User: A phenylalanine on a strand of the DUF4286 domain-containing protein from Cytophagales sits at the heart of the site this minibinder is designed to cover.

Target: MVVYNVTMNVDSGIEKDWFQWMKDIHIKNVIETGYFVDCKVFQLISDEPQGTTYAFQYFADAYEDVLKYQEEHGARLQMEVVSRYGDKVMSFRTMLEQVHQHIG

Starting binder: DEFLKSILNIDYFEFFSKIKTEKDLEEAFEEAVELFIEALEEILEDEELSEKEKRRLIAQLILNFMDGFSSFLVFRRRIREAQ

The two are predicted to dock like this:
Amino acid sequence: MVVYNVTMNVDSGIEKDWFQWMKDIHIKNVIETGYFVDCKVFQLISDEPQGTTYAFQYFADAYEDVLKYQEEHGARLQMEVVSRYGDKVMSFRTMLEQVHQHIG
Amino acid sequence: DEFLKSILNIDYFEFFSKIKTEKDLEEAFEEAVELFIEALEEILEDEELSEKEKRRLIAQLILNFMDGFSSFLVFRRRIREAQ
């Protein structure tokens, strides 16, 4: 199990519109590529002065799925956010590989 | 300007995905570090930018570079595993 983690810092003035659009449109577009089985969204617990930070965690079966996603769709889907919100949304991406699961 | 905009928006994943050897990938990453330093200096020296604008551009530069470093590590693993 691999997590394609997209961290986004969002300007407060567009946050409500952006989050609704993410839920209604963008996350669905990412999932519809077929490379991810799930997306979990988390908000950073902090007192940040520069807006609010969210983590969009897209779950894939293997890291090769994330590489293919990035090769085939990555630029297009990143541009989807950039063309709509410009520099009011700043983001970066990391890949996390599950190395253990403890079920209690 | 146009140089700064290009550096702030480099698609490091696409760029590094085309590199076939670990040596070339390491050289490309060293060039990315040099570009980062040059862009940072340009932002800091720009007298037409307010302090708020400089901070915003520096944050954007850092986040783009973090994408680059993450991509570098992913493709370095891929190259090593392809042996």
């Amino acid at each position: 199990m691999v997590v394609y983690n997209v961290t986004m810092n969002v300007d407060s003035g567009i946050e409500k519109d952006w989050f609704q659009w993410m839920k209604d449109i963008h996350i669905k577009n990412v999932i519809e590529t077929g490379y991810f089985v799930d997306c979990k969204v988390f908000q950073l617990i902090s007192d940040e002065p520069q807006g609010t930070t969210y983590a969009f965690q897209y779950f894939a079966d293997a890291y090769e799925d994330v590489l293919k996603y990035q090769e085939e769709h990555g630029a297009r889907l990143q541009m989807e956010v950039v063309s709509r919100y410009g520099d009011k949304v700043m983001s970066f991406r990391t890949m996390l590989e599950q190395v253990h699961q403890h079920i209690g | 300007d146009e140089f700064l905009k290009s550096i702030l928006n480099i698609d490091y994943f696409e760029f590094f995905s085309k590199i076939k050897t670990e040596k070339d990938l390491e050289e490309a990453f060293e060039e990315a570090v040099e570009l980062f330093i040059e862009a940072l200096e340009e932002i800091l020296e720009d007298e037409e930018l307010s302090e708020k604008e400089k901070r915003r551009l520096i944050a954007q530069l850092i986040l783009n570079f973090m994408d680059g470093f993450s991509s570098f590590l992913v493709f370095r693993r891929r190259i090593r595993e392809a042996q």

How do they meet?

Model: That residue is target Phe92, and the binder's fourth helix lies against its strand. Every structure here is a prediction, and effects on binding are computed from those structures, not measured.

User: Binder Phe13, in the second helix, rests against target Leu67 and Gln70, while binder Gln60 grazes target Met90. Would F13T with Q60K be considered affinity-maturing?

Model: Yes, predicted affinity improves, and this variant becomes the parent. Thr13 hydrogen-bonds to target Gln70, and Lys60 forms a salt bridge with target Asp87. The new charge pair may help, but the two mutations' effects cannot be separated here.

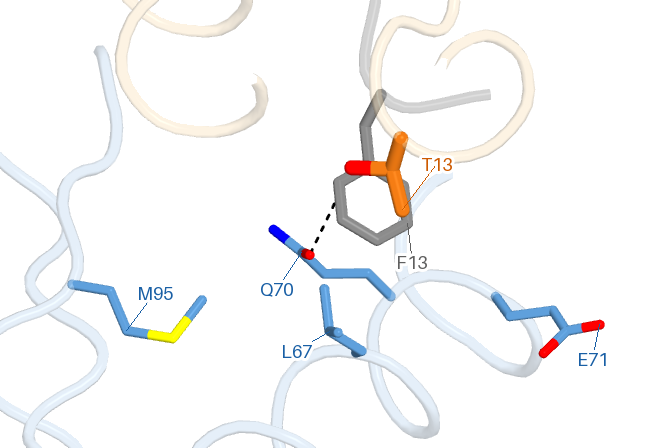
F13T near target Leu67, Gln70, Glu71 and Met95, with the old side chain gray, the new one orange and target residues blue. Only one of the repeated predictions is pictured each time, with dashes for its possible hydrogen bonds; only those that persist from model to model count as bonds in the text.

User: Binder Asp67 touches target Phe92 and holds target Arg93 by a salt bridge and a hydrogen bond to its backbone. Gain, loss or no change from D67V?

Model: A large predicted loss. No reliable bound arrangement emerges, probably because valine can make neither polar interaction.

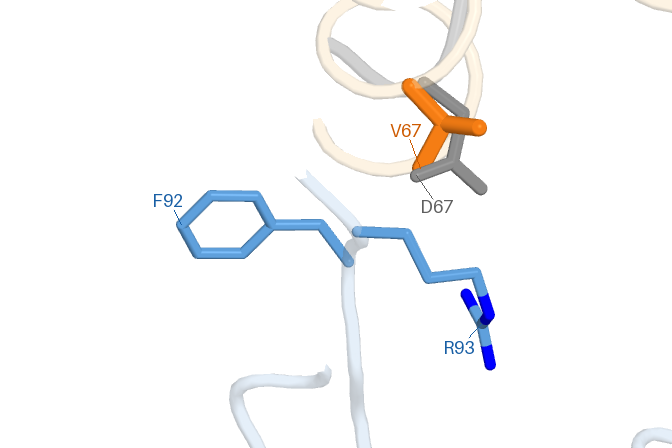
D67V laid onto the parent's pose, beside target Phe92 and Arg93.

User: Binder Met66 lies against target Phe92, and binder Ser70 against target Thr94. Is the variant with M66Q and S70P a stronger binder than the parent?

Model: No, it is predicted to be far weaker, and its placement is uncertain. Proline may disrupt the helix, and glutamine may suit the aromatic ring less well than methionine. Either could be responsible.

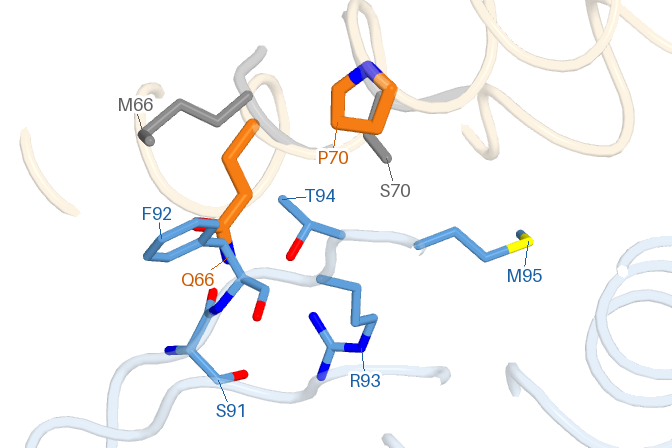
M66Q and S70P laid onto the parent's pose, along target Ser91 to Met95.

User: Binder Val74 nestles among target Tyr63, Leu67 and Met95. Hypothetically, would V74L make binding worse or better?

Model: Neither, by prediction, so valine stays. Leucine reaches the same residues, which suggests that this hydrophobic patch accepts extra bulk without rewarding it.

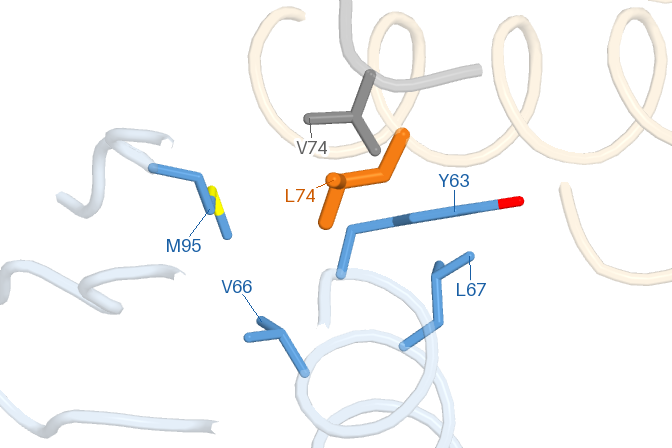
V74L with target Tyr63, Val66, Leu67 and Met95.

User: Binder Leu63 contacts target Met90 and Phe92. Will L63F let the binder engage the target more strongly?

Model: Yes, more strongly in the model, and L63F joins the parent. The ring keeps those contacts and extends to target Asn9 and Ser91, probably covering the strands more fully. Elsewhere, binder Asp11 and Thr13 pick up target Arg93, while binder Arg56 loses its salt bridge to target Asp87.

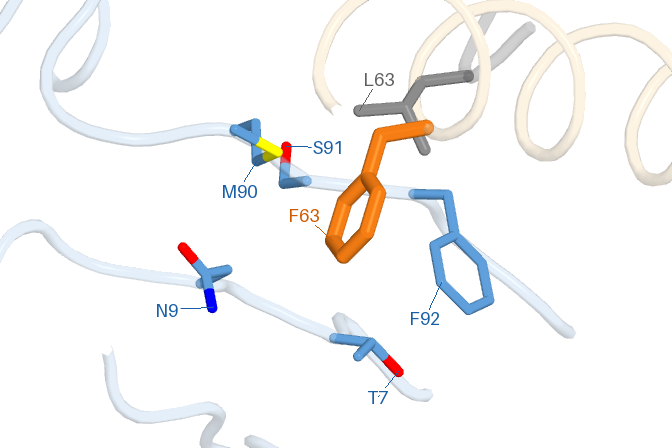
L63F with target Thr7, Asn9, Met90, Ser91 and Phe92.

User: Binder Asp67 pairs with target Arg93, while binder Arg77 touches target Tyr63 and pairs with target Glu97. Would D67G with R77M mature affinity?

Model: No, it sharply erodes predicted affinity. The binder shifts, Gly67 only brushes target Phe92 and Arg93, and Met77 finds no lasting partner. Losing both residues' salt bridges is a plausible cause, and glycine may also loosen the helix, but this pair alone cannot show which mutation matters.

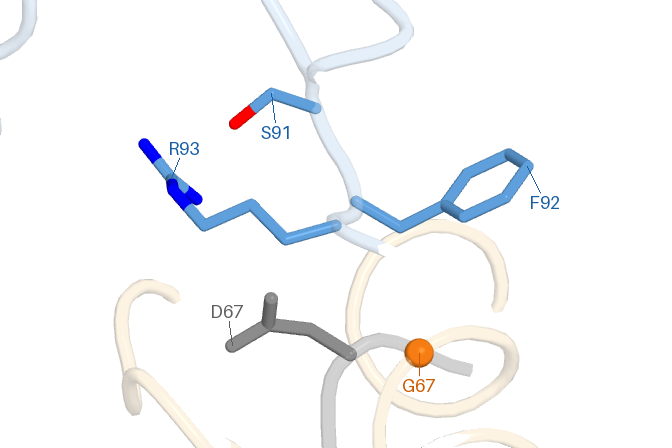
D67G beside target Ser91, Phe92 and Arg93.

User: Binder Ala59 touches target Met90, and binder Phe63 covers target Asn9 and Met90 through Phe92. Gain, loss or no change from A59S with F63Y?

Model: No change in predicted binding, so neither is kept. Tyrosine covers the same residues, apparently standing in for the original ring. Ser59 keeps target Met90 and adds a hydrogen bond to target Gln50, but binder Arg56 loses contacts, which may offset it.

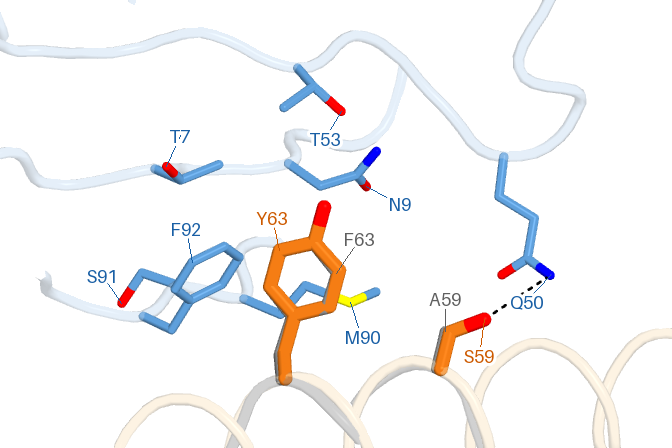
F63Y and A59S with target Asn9, Gln50, Met90 and Phe92.

User: Binder Asp11, in a loop, forms a salt bridge with target Arg93. Is the D11N variant a stronger binder than the parent?

Model: No, it is computed to be equivalent, and aspartate stays. Asn11 hydrogen-bonds to target Gln78 instead, so the loop's salt bridge seems replaceable.

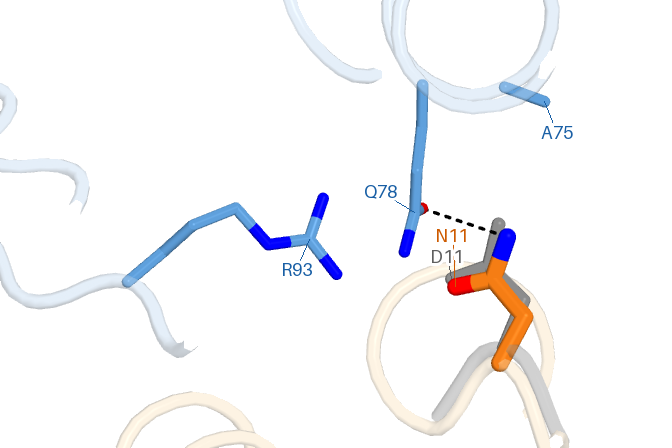
D11N with target Ala75, Gln78 and Arg93.

User: Binder Asp67 sits against target Phe92 while bonding to target Arg93. Would D67M make binding worse or better?

Model: Far worse, the prediction says, with no dependable docking. Methionine suits a helix and could lie against a ring, so the likely problem is the missing carboxylate.

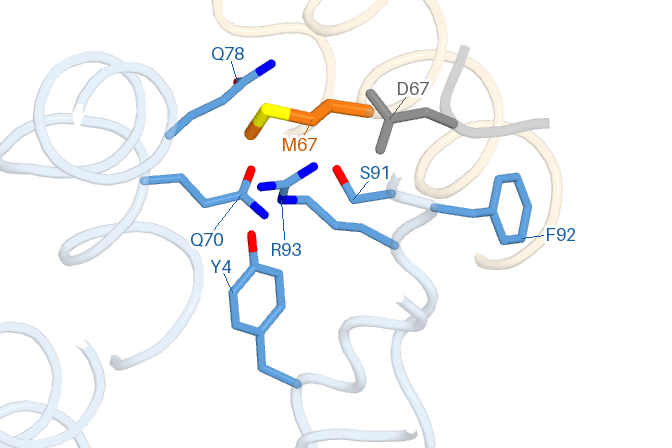
D67M with target Tyr4, Gln70, Gln78, Phe92 and Arg93.

User: Binder Lys60 now leans on target Met90, part of the patch under binder Phe63. Will K60Q with F63K let the binder engage more strongly?

Model: No, it is expected to engage much less strongly, and the model cannot place it with confidence. Burying a charge where the ring sits is probably costly, though K60Q may contribute.

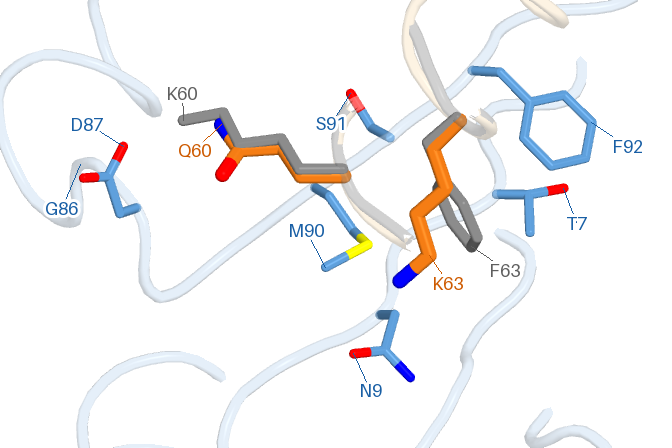
F63K and K60Q laid onto the parent's pose, near target Asn9, Asp87, Met90 and Phe92.

User: Binder Arg77 meets target Tyr63 and Glu97. Would R77M alone count as affinity-maturing?

Model: No, predicted affinity stays flat, and arginine is retained. Methionine still touches target Tyr63, and the salt bridge appears dispensable. That points to D67G as the main source of harm when the two are combined.

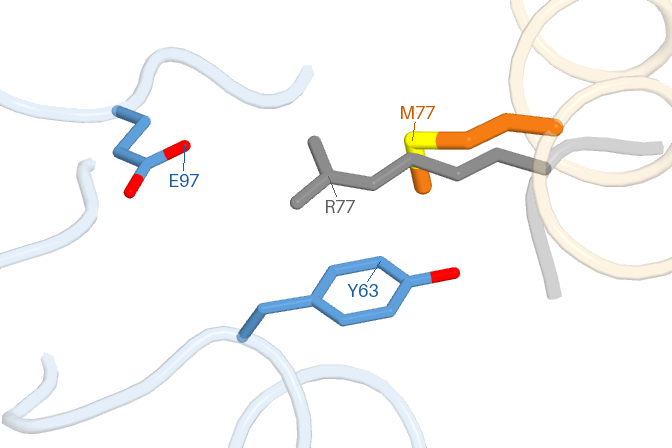
R77M with target Tyr63 and Glu97.

User: Binder Met66 contacts target Phe92, and binder Arg77 has that bridge to target Glu97. Gain, loss or no change from M66R with R77D?

Model: A large computed loss, with no trustworthy pose. Arg66 would bring charge to a hydrophobic contact, and Asp77 could repel target Glu97. Neither explanation is tested separately.

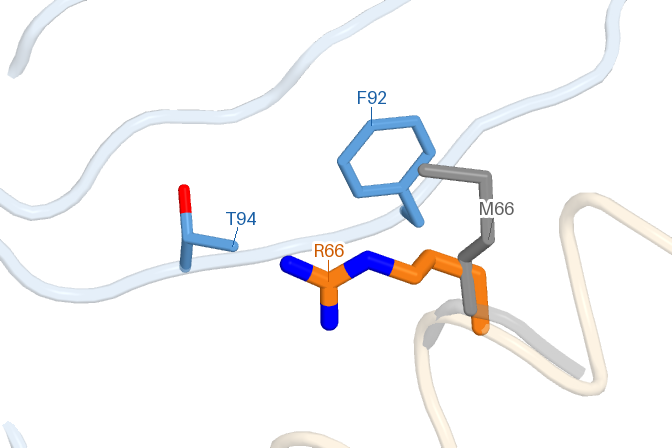
M66R beside target Phe92 and Thr94.

User: Binder Phe63 spans target Asn9, Met90, Ser91 and Phe92. Is the F63V variant stronger than the parent?

Model: No, it is modelled as far weaker. Valine keeps target Met90 and Ser91 but loses Asn9 and Phe92. It seems too short for this surface, and new contacts elsewhere do not compensate.

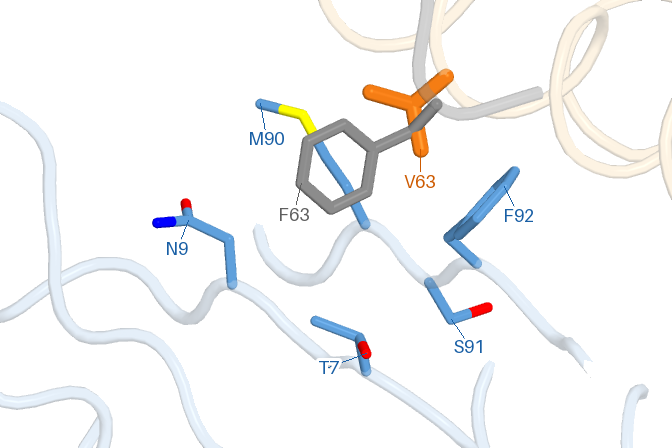
F63V with target Thr7, Asn9, Met90, Ser91 and Phe92.

User: Binder Asp67 touches the ring of target Phe92 as well as bonding to target Arg93. Hypothetically, would D67Y make binding worse or better?

Model: Predicted binding is far worse, and no convincing complex forms. Tyrosine is bulky and uncharged. Like valine, glycine and methionine, it cannot form the salt bridge, the likeliest shared explanation.

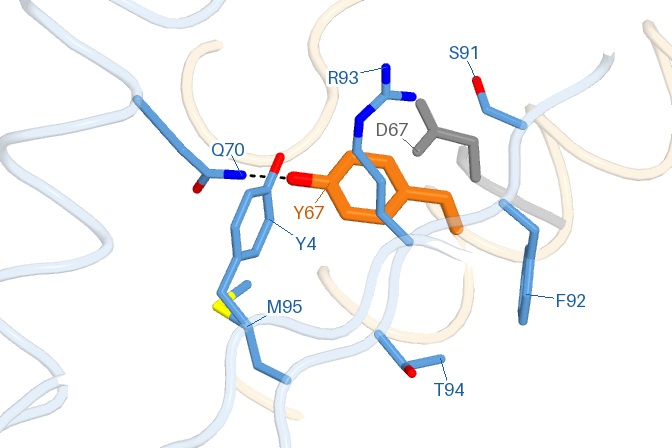
D67Y with target Tyr4, Gln70 and Ser91 to Met95.

User: Binder Thr13 touches target Gln70 and hydrogen-bonds to target Arg93. Will T13F let the binder engage more strongly?

Model: Yes, more strongly by prediction, and this becomes the parent. The restored phenylalanine lies against target Gln70 and Arg93, where a broad ring may offer more than threonine's hydrogen bond. This hints that Q60K drives the gain seen alongside F13T, although L63F has since changed the setting.

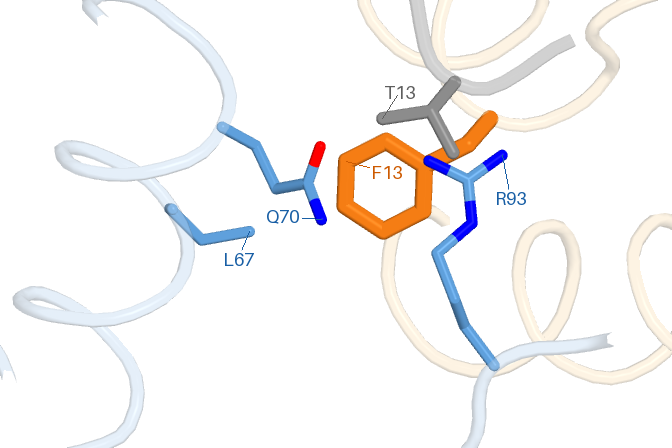
T13F with target Leu67, Gln70 and Arg93.

User: With binder Phe13 against target Gln70 and Arg93, would F13K be affinity-maturing?

Model: No, it greatly erodes predicted affinity. Lysine keeps target Gln70 but loses Arg93, and binder Asp11 loses its salt bridge too. Since D11N gives up that bridge harmlessly, the missing ring and repulsion from the arginine are likelier causes.

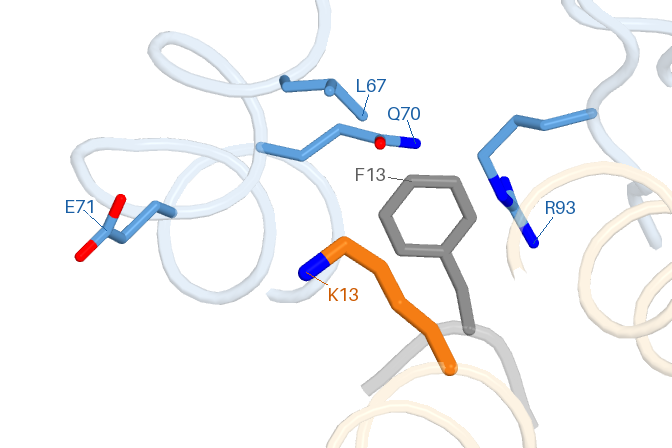
F13K with target Leu67, Gln70, Glu71 and Arg93.

User: Which design comes out best overall?

Model: The parent that follows T13F. It differs from the start only by Q60K and L63F, yet is predicted to bind far better, with a confidently modelled interface.

Final binder: DEFLKSILNIDYFEFFSKIKTEKDLEEAFEEAVELFIEALEEILEDEELSEKEKRRLIAKLIFNFMDGFSSFLVFRRRIREAQ

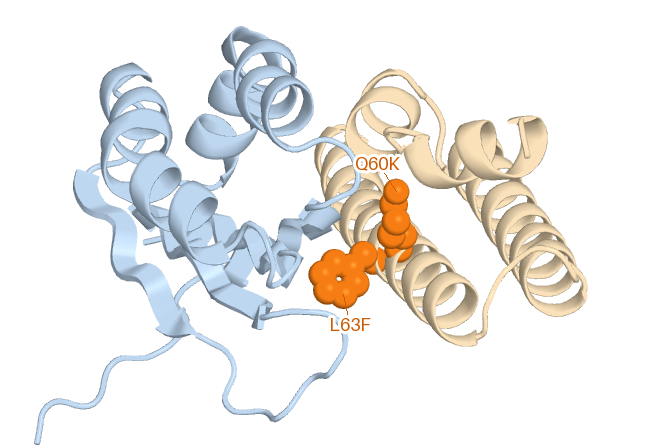
The whole final complex, with the target pale blue, the binder pale orange and the side chains changed by Q60K and L63F as orange spheres.

User: What does this target want from a binder?

Model: The predictions favor a helix along the target strand from Met90 to Met95. At binder position 67 they favor aspartate, which engages both the side chain and backbone of target Arg93. At binder position 63 they favor an aromatic ring spanning target Asn9 and Met90 through Phe92, and at position 13 a phenylalanine against target Gln70 and Arg93. Binder Lys60 near target Asp87 and binder Met66 on target Phe92 also look worth keeping, though that evidence comes from paired mutations.

There is more freedom toward the edges, where binder positions 11, 74 and 77 accept asparagine, leucine and methionine, respectively. The predictions argue against replacing binder Asp67, shrinking position 63 to valine or putting lysine at 13. Less certainly, they disfavor charge at 63, polar or charged residues at 66, proline at 70 and aspartate at 77.